# A nanobody against the toxin RelE

A phenylalanine sits on a loop of the toxin RelE from Erysipelotrichales, beside a helix that mixes hydrophobic and polar side chains. This loop and helix form most of the site for our binder, a nanobody. Every structure and binding effect described here comes from computation, and none has been measured.

Target sequence: MNWDYVLTEEAKKDFKKMDGTQKQIVLAMLEKLRINPLPKFKGGYGIPLGNDTTTGNLSTYLKLKARGFGIRIVYELIEEDGISKVIVIGMREDKKVYKQAVKRIRQQKAD

Starting nanobody: QVQLQESGGGLVQAGGSLRLSCAASGNISIIYVMGWYRQAPGKEREFVAAILRNGDTKYADSVKGRFTISRDNAKNTVYLQMNSLKPEDTAVYYCASNLEAYWGQGTQVTVSS

This is the structural model for those sequences.
Amino acid sequence: MNWDYVLTEEAKKDFKKMDGTQKQIVLAMLEKLRINPLPKFKGGYGIPLGNDTTTGNLSTYLKLKARGFGIRIVYELIEEDGISKVIVIGMREDKKVYKQAVKRIRQQKAD
Amino acid sequence: QVQLQESGGGLVQAGGSLRLSCAASGNISIIYVMGWYRQAPGKEREFVAAILRNGDTKYADSVKGRFTISRDNAKNTVYLQMNSLKPEDTAVYYCASNLEAYWGQGTQVTVSS
């Protein structure tokens, strides 16, 4: 399976706001999505967002953490296409990054 | 896709110095971060130092001022200069790229008192 990633327009804006050091860390994290975006229990790098049924179909949503650098990425794994859709790139505040992801997903579905 | 080979470990007296090397091969174009981690017996692997493609560096607090990470792009090799070594620096040192995506085999550093 060849894995790749794409960024949503909002995730591209998140990336552009970062400084040069942060951008390098994000690029390193995105390479993990090309290697293996599956959840950790399947041998990949992804941390599942859990069994929160209040937000619907979040079972395909995962996150990456850059331990020591405070950066988080939330992505949707479209496994049948081999694509990780990057929803949010943000700093350390887990609730804020998660809330942004939920908001962006709802907005995409309303369109 | 990326192979990492460490060298330079060994036995050294406290206060002494060592230089570790990590040679990268394979798909170099995807490497954005090279770094060092270490693991002492009975402890979790911990971050030591990293160097980014743009030249920026980051160090763990425990090694700041004593360790220096550098890079030779012509050889695709990253170095860790370790000065003023202490017994608590004793560990297996691992080279890693892209935030733990690829690992070397590890090299033992032993600092005797």
């Amino acid at each position: 399976m060849n894995w790749d990633y794409v960024l949503t327009e909002e995730a591209k804006k998140d990336f552009k706001k970062m400084d040069g050091t942060q951008k390098q860390i994000v690029l390193a994290m995105l390479e993990k999505l090309r290697i293996n975006p599956l959840p950790k229990f399947k041998g990949g790098y992804g941390i599942p967002l859990g069994n929160d049924t209040t937000t619907g179909n979040l079972s395909t949503y995962l996150k990456l953490k850059a331990r020591g650098f405070g950066i988080r990425i939330v992505y949707e794994l479209i496994e049948e296409d081999g694509i990780s859709k990057v929803i949010v790139i943000g700093m350390r505040e887990d609730k804020k990054v998660y809330k942004q992801a939920v908001k962006r997903i709802r907005q995409q579905k309303a369109d | 896709q990326v192979q990492l080979q460490e060298s330079g470990g060994g036995l050294v007296q406290a206060g002494g110095s060592l230089r570790l090397s990590c040679a990268a091969s394979g798909n170099i174009s995807i490497i954005y971060v090279m770094g060092w981690y270490r693991q002492a017996p009975g402890k979790e692997r911990e971050f030591v130092a990293a160097i980014l493609r743009n030249g920026d560096t980051k160090y763990a607090d425990s090694v700041k001022g004593r360790f220096t990470i550098s890079r030779d792009n012509a050889k695709n090799t990253v170095y860790l200069q370790m000065n003023s070594l202490k017994p608590e620096d004793t560990a297996v040192y691992y080279c890693a790229s892209n935030l733990e995506a690829y690992w070397g085999q590890g090299t033992q550093v032993t600092v005797s008192s």

Residues are numbered sequentially along each chain, without an antibody numbering scheme. Mutations are always in the binder. Each candidate is made from, and compared with, the best design so far, called the template.

## The CDR loops along the helix

The first candidate combines L52V and L99W. In CDR2, L52 rests against the target's T21, Q24 and I25. In CDR3, L99 touches target A28 and makes a backbone hydrogen bond to K32. With both mutations, the binder is predicted to bind worse. V52 loses I25, while W99 reaches the target's I25, A66 and F69 but gives up A28 and the hydrogen bond. The bulky indole may displace its own loop, though either mutation could be responsible.

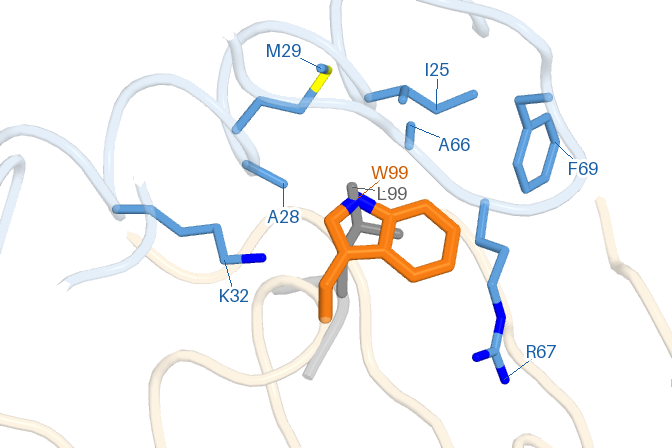
L99W beside target I25, A28, K32, A66 and F69, with the old side chain gray, the new one orange and the target's residues blue. Dashes in these pictures mark polar contacts in a single prediction; the discussion ignores those that don't recur across predictions.

Next come I30F and V33D in CDR1, where I30 leans on target E31 and V33 grazes Q24, I25 and A28. Predicted binding falls sharply, and the complex cannot be modelled with confidence. A carboxylate beside nonpolar I25 and A28 would be costly to strip of water, but the larger F30 may also contribute.

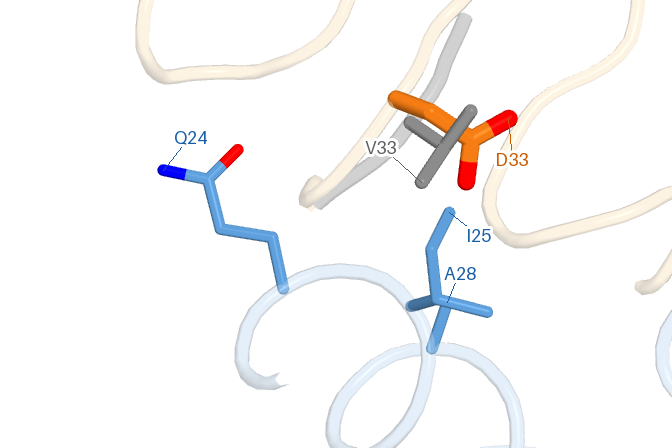
V33D near target Q24, I25 and A28.

Y32N removes a ring lying on the target's L27 and A28, and D56S shortens a CDR2 side chain that hydrogen bonds to target T21. This variant is expected to lose much of its affinity. No reliable pose emerges, plausibly because two separate footholds are weakened at once.

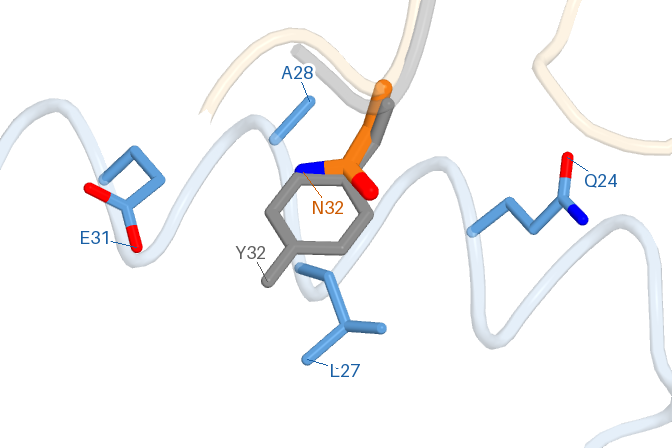
Y32N near target Q24, L27, A28 and E31.

A101S adds a hydroxyl to a CDR3 residue that only brushes the target's K32, I35 and Y45. Incorporating it should leave affinity about the same, by the prediction. S101 hydrogen bonds to K32 and, through backbone, to Y45. Such bonds may merely replace those made with water, and the template stays as it is.

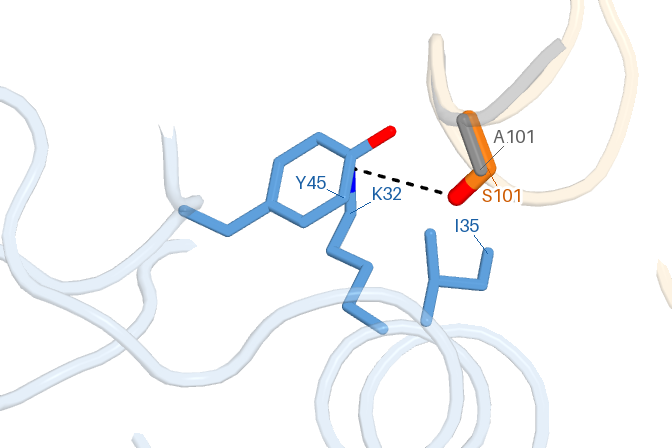
A101S beside target K32, I35 and Y45.

Y32V again replaces the ring over target L27 and A28, this time with N54S, in a CDR2 residue touching target Q24. If both are made, modelled binding is worse. V32 keeps only A28, S54 hardly reaches Q24, and the binder's I30 loses E31. New contacts with the target's R67–F69 loop apparently do not make up for the thinner coverage of the helix.

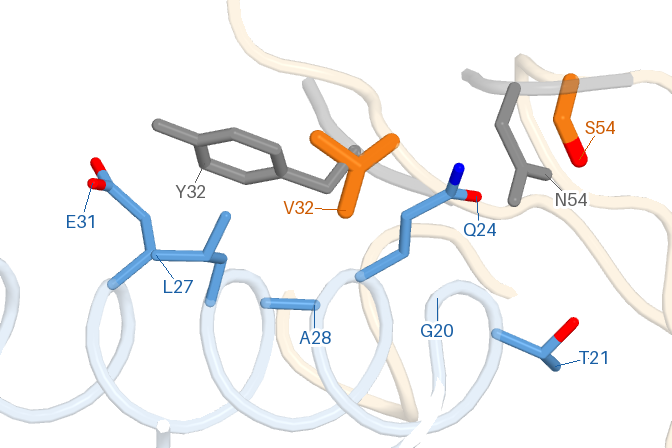
Y32V and N54S near target T21, Q24, L27 and A28.

N98S trims a CDR3 residue that sits against target A28. Computed binding is greatly reduced, with no trustworthy pose to inspect. This single mutation shows that the position matters; the asparagine perhaps fills space over A28 or supports the shape of CDR3.

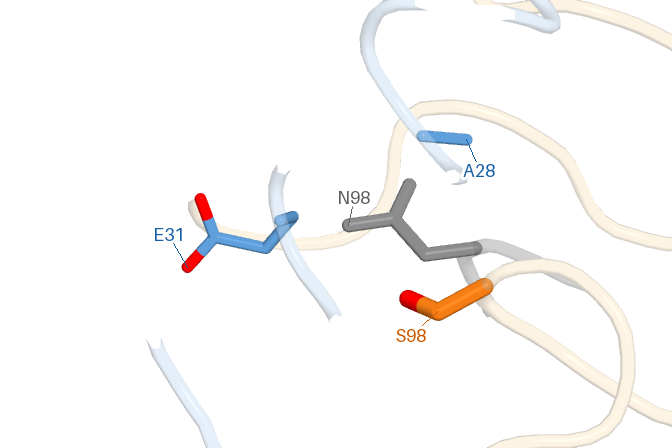
N98S near target A28 and E31.

The next candidate pairs I30T, beside target E31, with L99I, at the residue touching A28 and bonded to K32. The variant is predicted to gain affinity, and it becomes the template. T30 only skims E31, while I99 keeps the backbone bond and meets the target's I25, A66 and F69. Isoleucine may fit this hydrophobic patch well, and threonine may be a better neighbor for a glutamate, but the two effects are not separated.

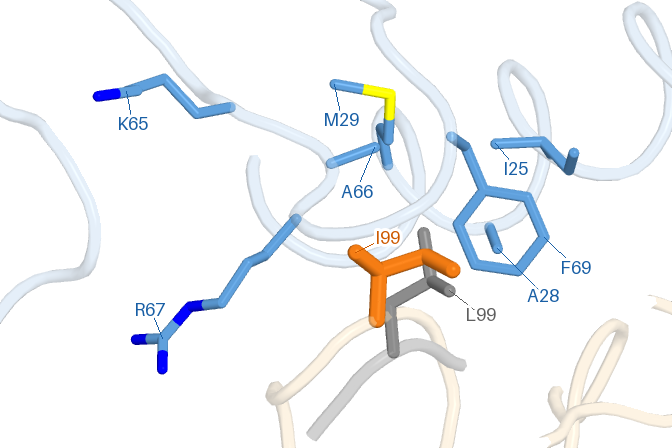
L99I among target I25, A28, M29, A66 and F69.

Y32F takes the hydroxyl off the ring, which now covers target L27, A28 and E31. Incorporating it has about no effect on predicted affinity, and Y32 stays. F32 keeps the same partners, suggesting that the ring does the work.

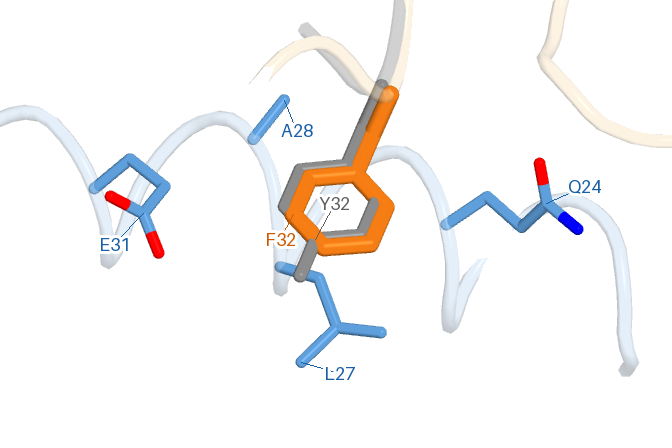
Y32F beside target Q24, L27, A28 and E31.

## CDR2 and its neighbors

T30K changes the residue skimming target E31, and L52N the one against target T21 and Q24. With this pair, the binder is expected to bind worse. K30 touches E31 without forming a salt bridge, N52 retains only Q24, and the binder's N54 loses Q24. A polar amide may be ill suited to position 52, though the lysine could share the blame.

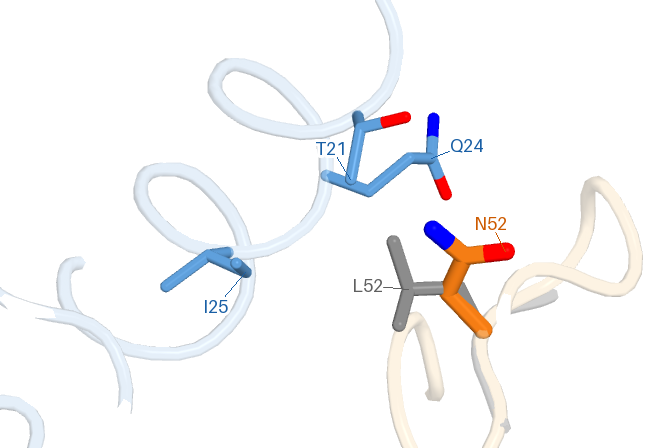
L52N near target T21, Q24 and I25.

L52V is now made alone, shortening that same side chain against target T21 and Q24. Predicted binding improves, and V52 joins the template. It touches only Q24, but the binder's V33 gains target I25 and D56 settles against T21, while N54 loses Q24 and I99 loses I25. A smaller nonpolar residue may let its neighbors seat better. In hindsight, this casts suspicion on W99 in the first candidate, although the template differed.

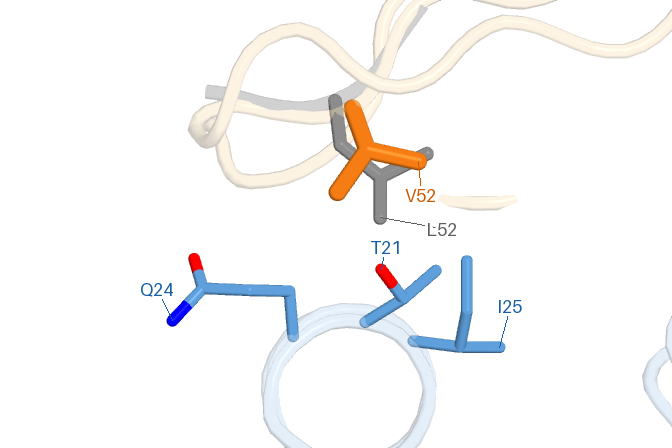
L52V near target T21, Q24 and I25.

Y32F returns with R53W. Y32 now spans the target's Q24, L27, A28 and E31, while R53 in CDR2 scarcely meets Q24. The variant is predicted to lose affinity. Both new residues keep the old contacts, which therefore do not explain the loss. Since Y32F was neutral earlier, W53 is the likelier cause.

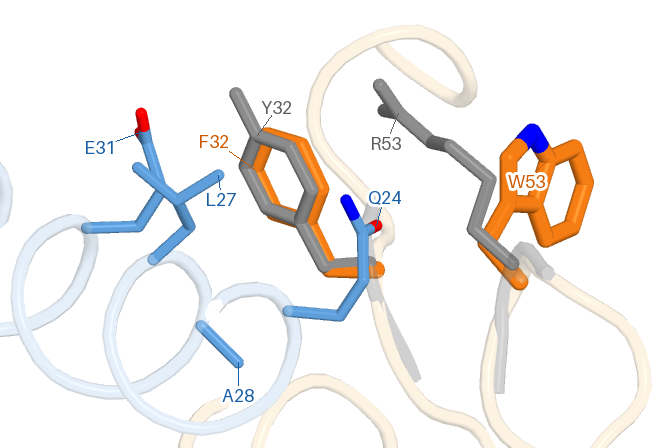
Y32F and R53W near target Q24, L27, A28 and E31.

D56W replaces the aspartate bonded to target T21, and A101S changes an alanine that now touches target K32 and has a backbone bond to Y45. Incorporating both boosts computed affinity, and both enter the template. W56 gives up the hydrogen bond but lies against T21 and F69, while S101 adds a bond to K32. A101S did little on an earlier template, so burying the indole against F69 is the more probable source of the gain.

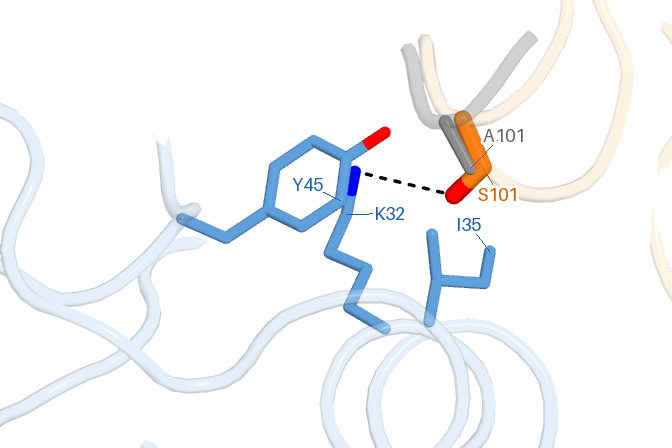
A101S beside target K32, I35 and Y45.

## Between the helix and the F69 loop

V33Y enlarges a residue tucked against target I25 and A28. If it is made, the binder is predicted to bind far worse. Y33 touches I25 and F69, but the binder's A50 and I99 both lose F69, and its E100 loses a salt bridge to target R67. The ring seems to wedge into space that its neighbors need.

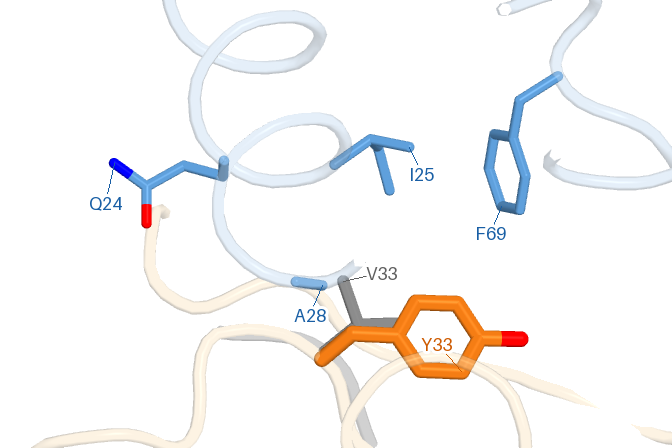
V33Y near target Q24, I25, A28 and F69.

W56N removes the indole from target T21 and F69. It comes with K58L, in a CDR2 lysine that lies along target G68 and F69 and hydrogen bonds to the G68 backbone. Modelled binding drops steeply. N56 bonds to T21 but leaves F69, and L58 keeps only F69. Losing aromatic cover and losing the lysine's bond could both matter.

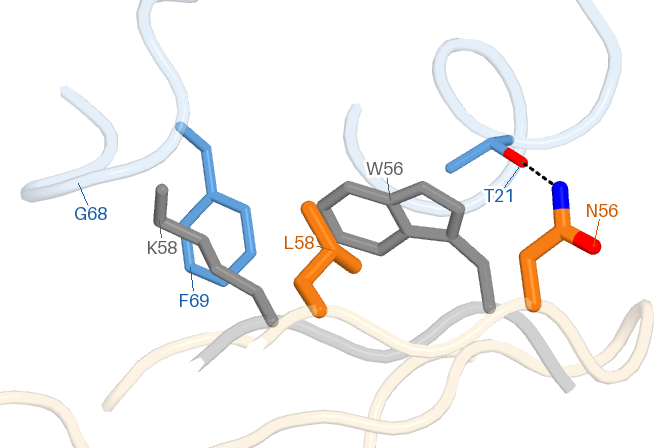
K58L and W56N near target T21, G68 and F69.

Y32E replaces the ring spanning target Q24, L27, A28 and E31, while V33I lengthens the residue against I25 and A28. This variant is expected to lose a great deal of affinity. E32 makes only glancing contact, I33 trades its partners for F69, and the binder's T30 loses E31. Repulsion from target E31, loss of the ring and crowding at position 33 are all plausible causes.

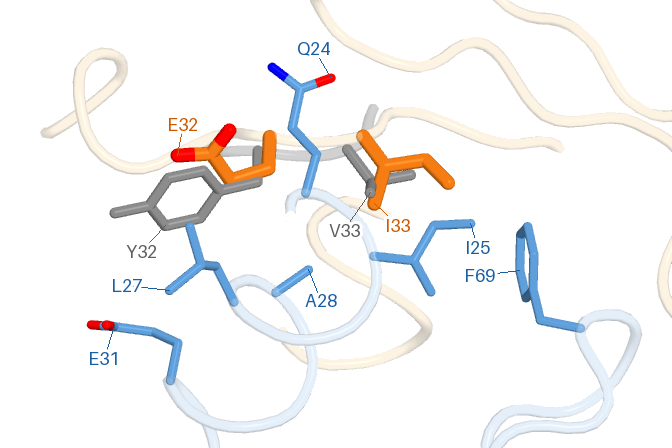
Y32E and V33I near target Q24, I25, L27, A28, E31 and F69.

T30G deletes a side chain now resting on target E31. I99N makes polar the residue that touches target A28, A66 and F69 and has a backbone bond to K32. Incorporating them greatly reduces predicted affinity. G30 hardly meets E31, and the binder's S101 loses its bond to K32. N99 loses A28 but adds a hydrogen bond to the I25 backbone, probably poor payment for burying an amide. Glycine may also loosen CDR1.

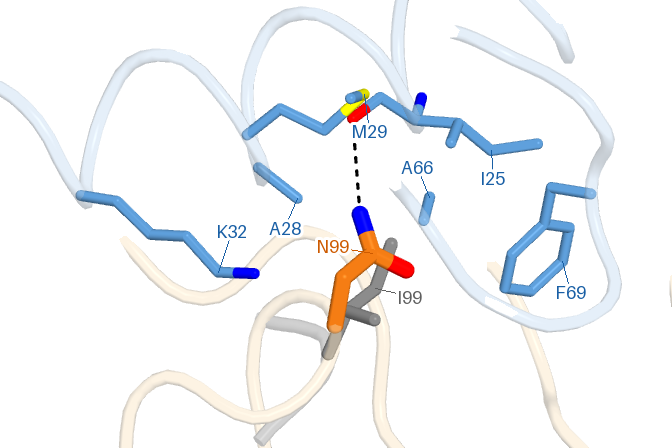
I99N among target I25, A28, M29, K32, A66 and F69.

W56N, at the indole over target T21 and F69, is now paired with I99L, at the residue against A28, A66 and F69. With both, the binder is computed to bind far worse. N56 again bonds to T21 and leaves F69. L99 keeps the isoleucine's contacts, though the binder's V33 loses A28 and S101 loses its bond to K32. Two large losses share W56N, which suggests that the indole matters, but neither isolates it.

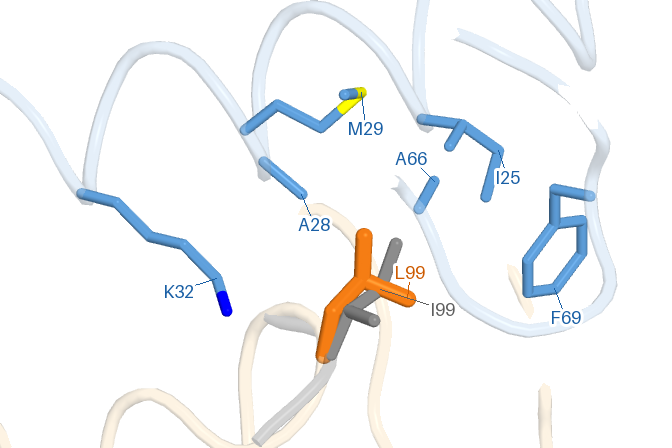
I99L among target I25, A28, M29, K32, A66 and F69.

## What this target wants

The best design carries I30T, L52V, D56W, L99I and A101S. It is predicted to bind far better than the starting nanobody, with a confidently modelled interface.

Final nanobody: QVQLQESGGGLVQAGGSLRLSCAASGNISTIYVMGWYRQAPGKEREFVAAIVRNGWTKYADSVKGRFTISRDNAKNTVYLQMNSLKPEDTAVYYCASNIESYWGQGTQVTVSS

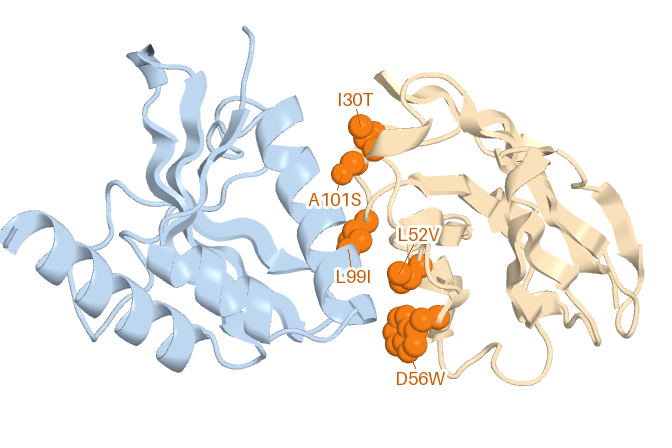
The final complex, with the target pale blue, the binder pale orange and the side chains that differ from the start as orange spheres.

The predictions favor a binder that surrounds target F69 with fitted hydrophobic groups: tryptophan at 56, isoleucine at 99 and the small A50. Along the helix, they favor an aromatic ring at 32 over target L27 and A28, compact valines at 33 and 52, and asparagine at 98. Polar contacts line the edges, with the binder's K58 bonded to target G68, E100 to R67, N54 to T21, and S101 to K32 and Y45. Threonine suits position 30, though its own contribution is unresolved.

The predictions argue against bulk at 33 and shortening N98. Less certainly, because these mutations came in pairs, they disfavor acids at 32 or 33, polar residues at 52 or 99, tryptophan at 53 or 99, and trading W56 for a hydrogen bond. On this surface, a close nonpolar fit appears to count for more than an extra polar contact.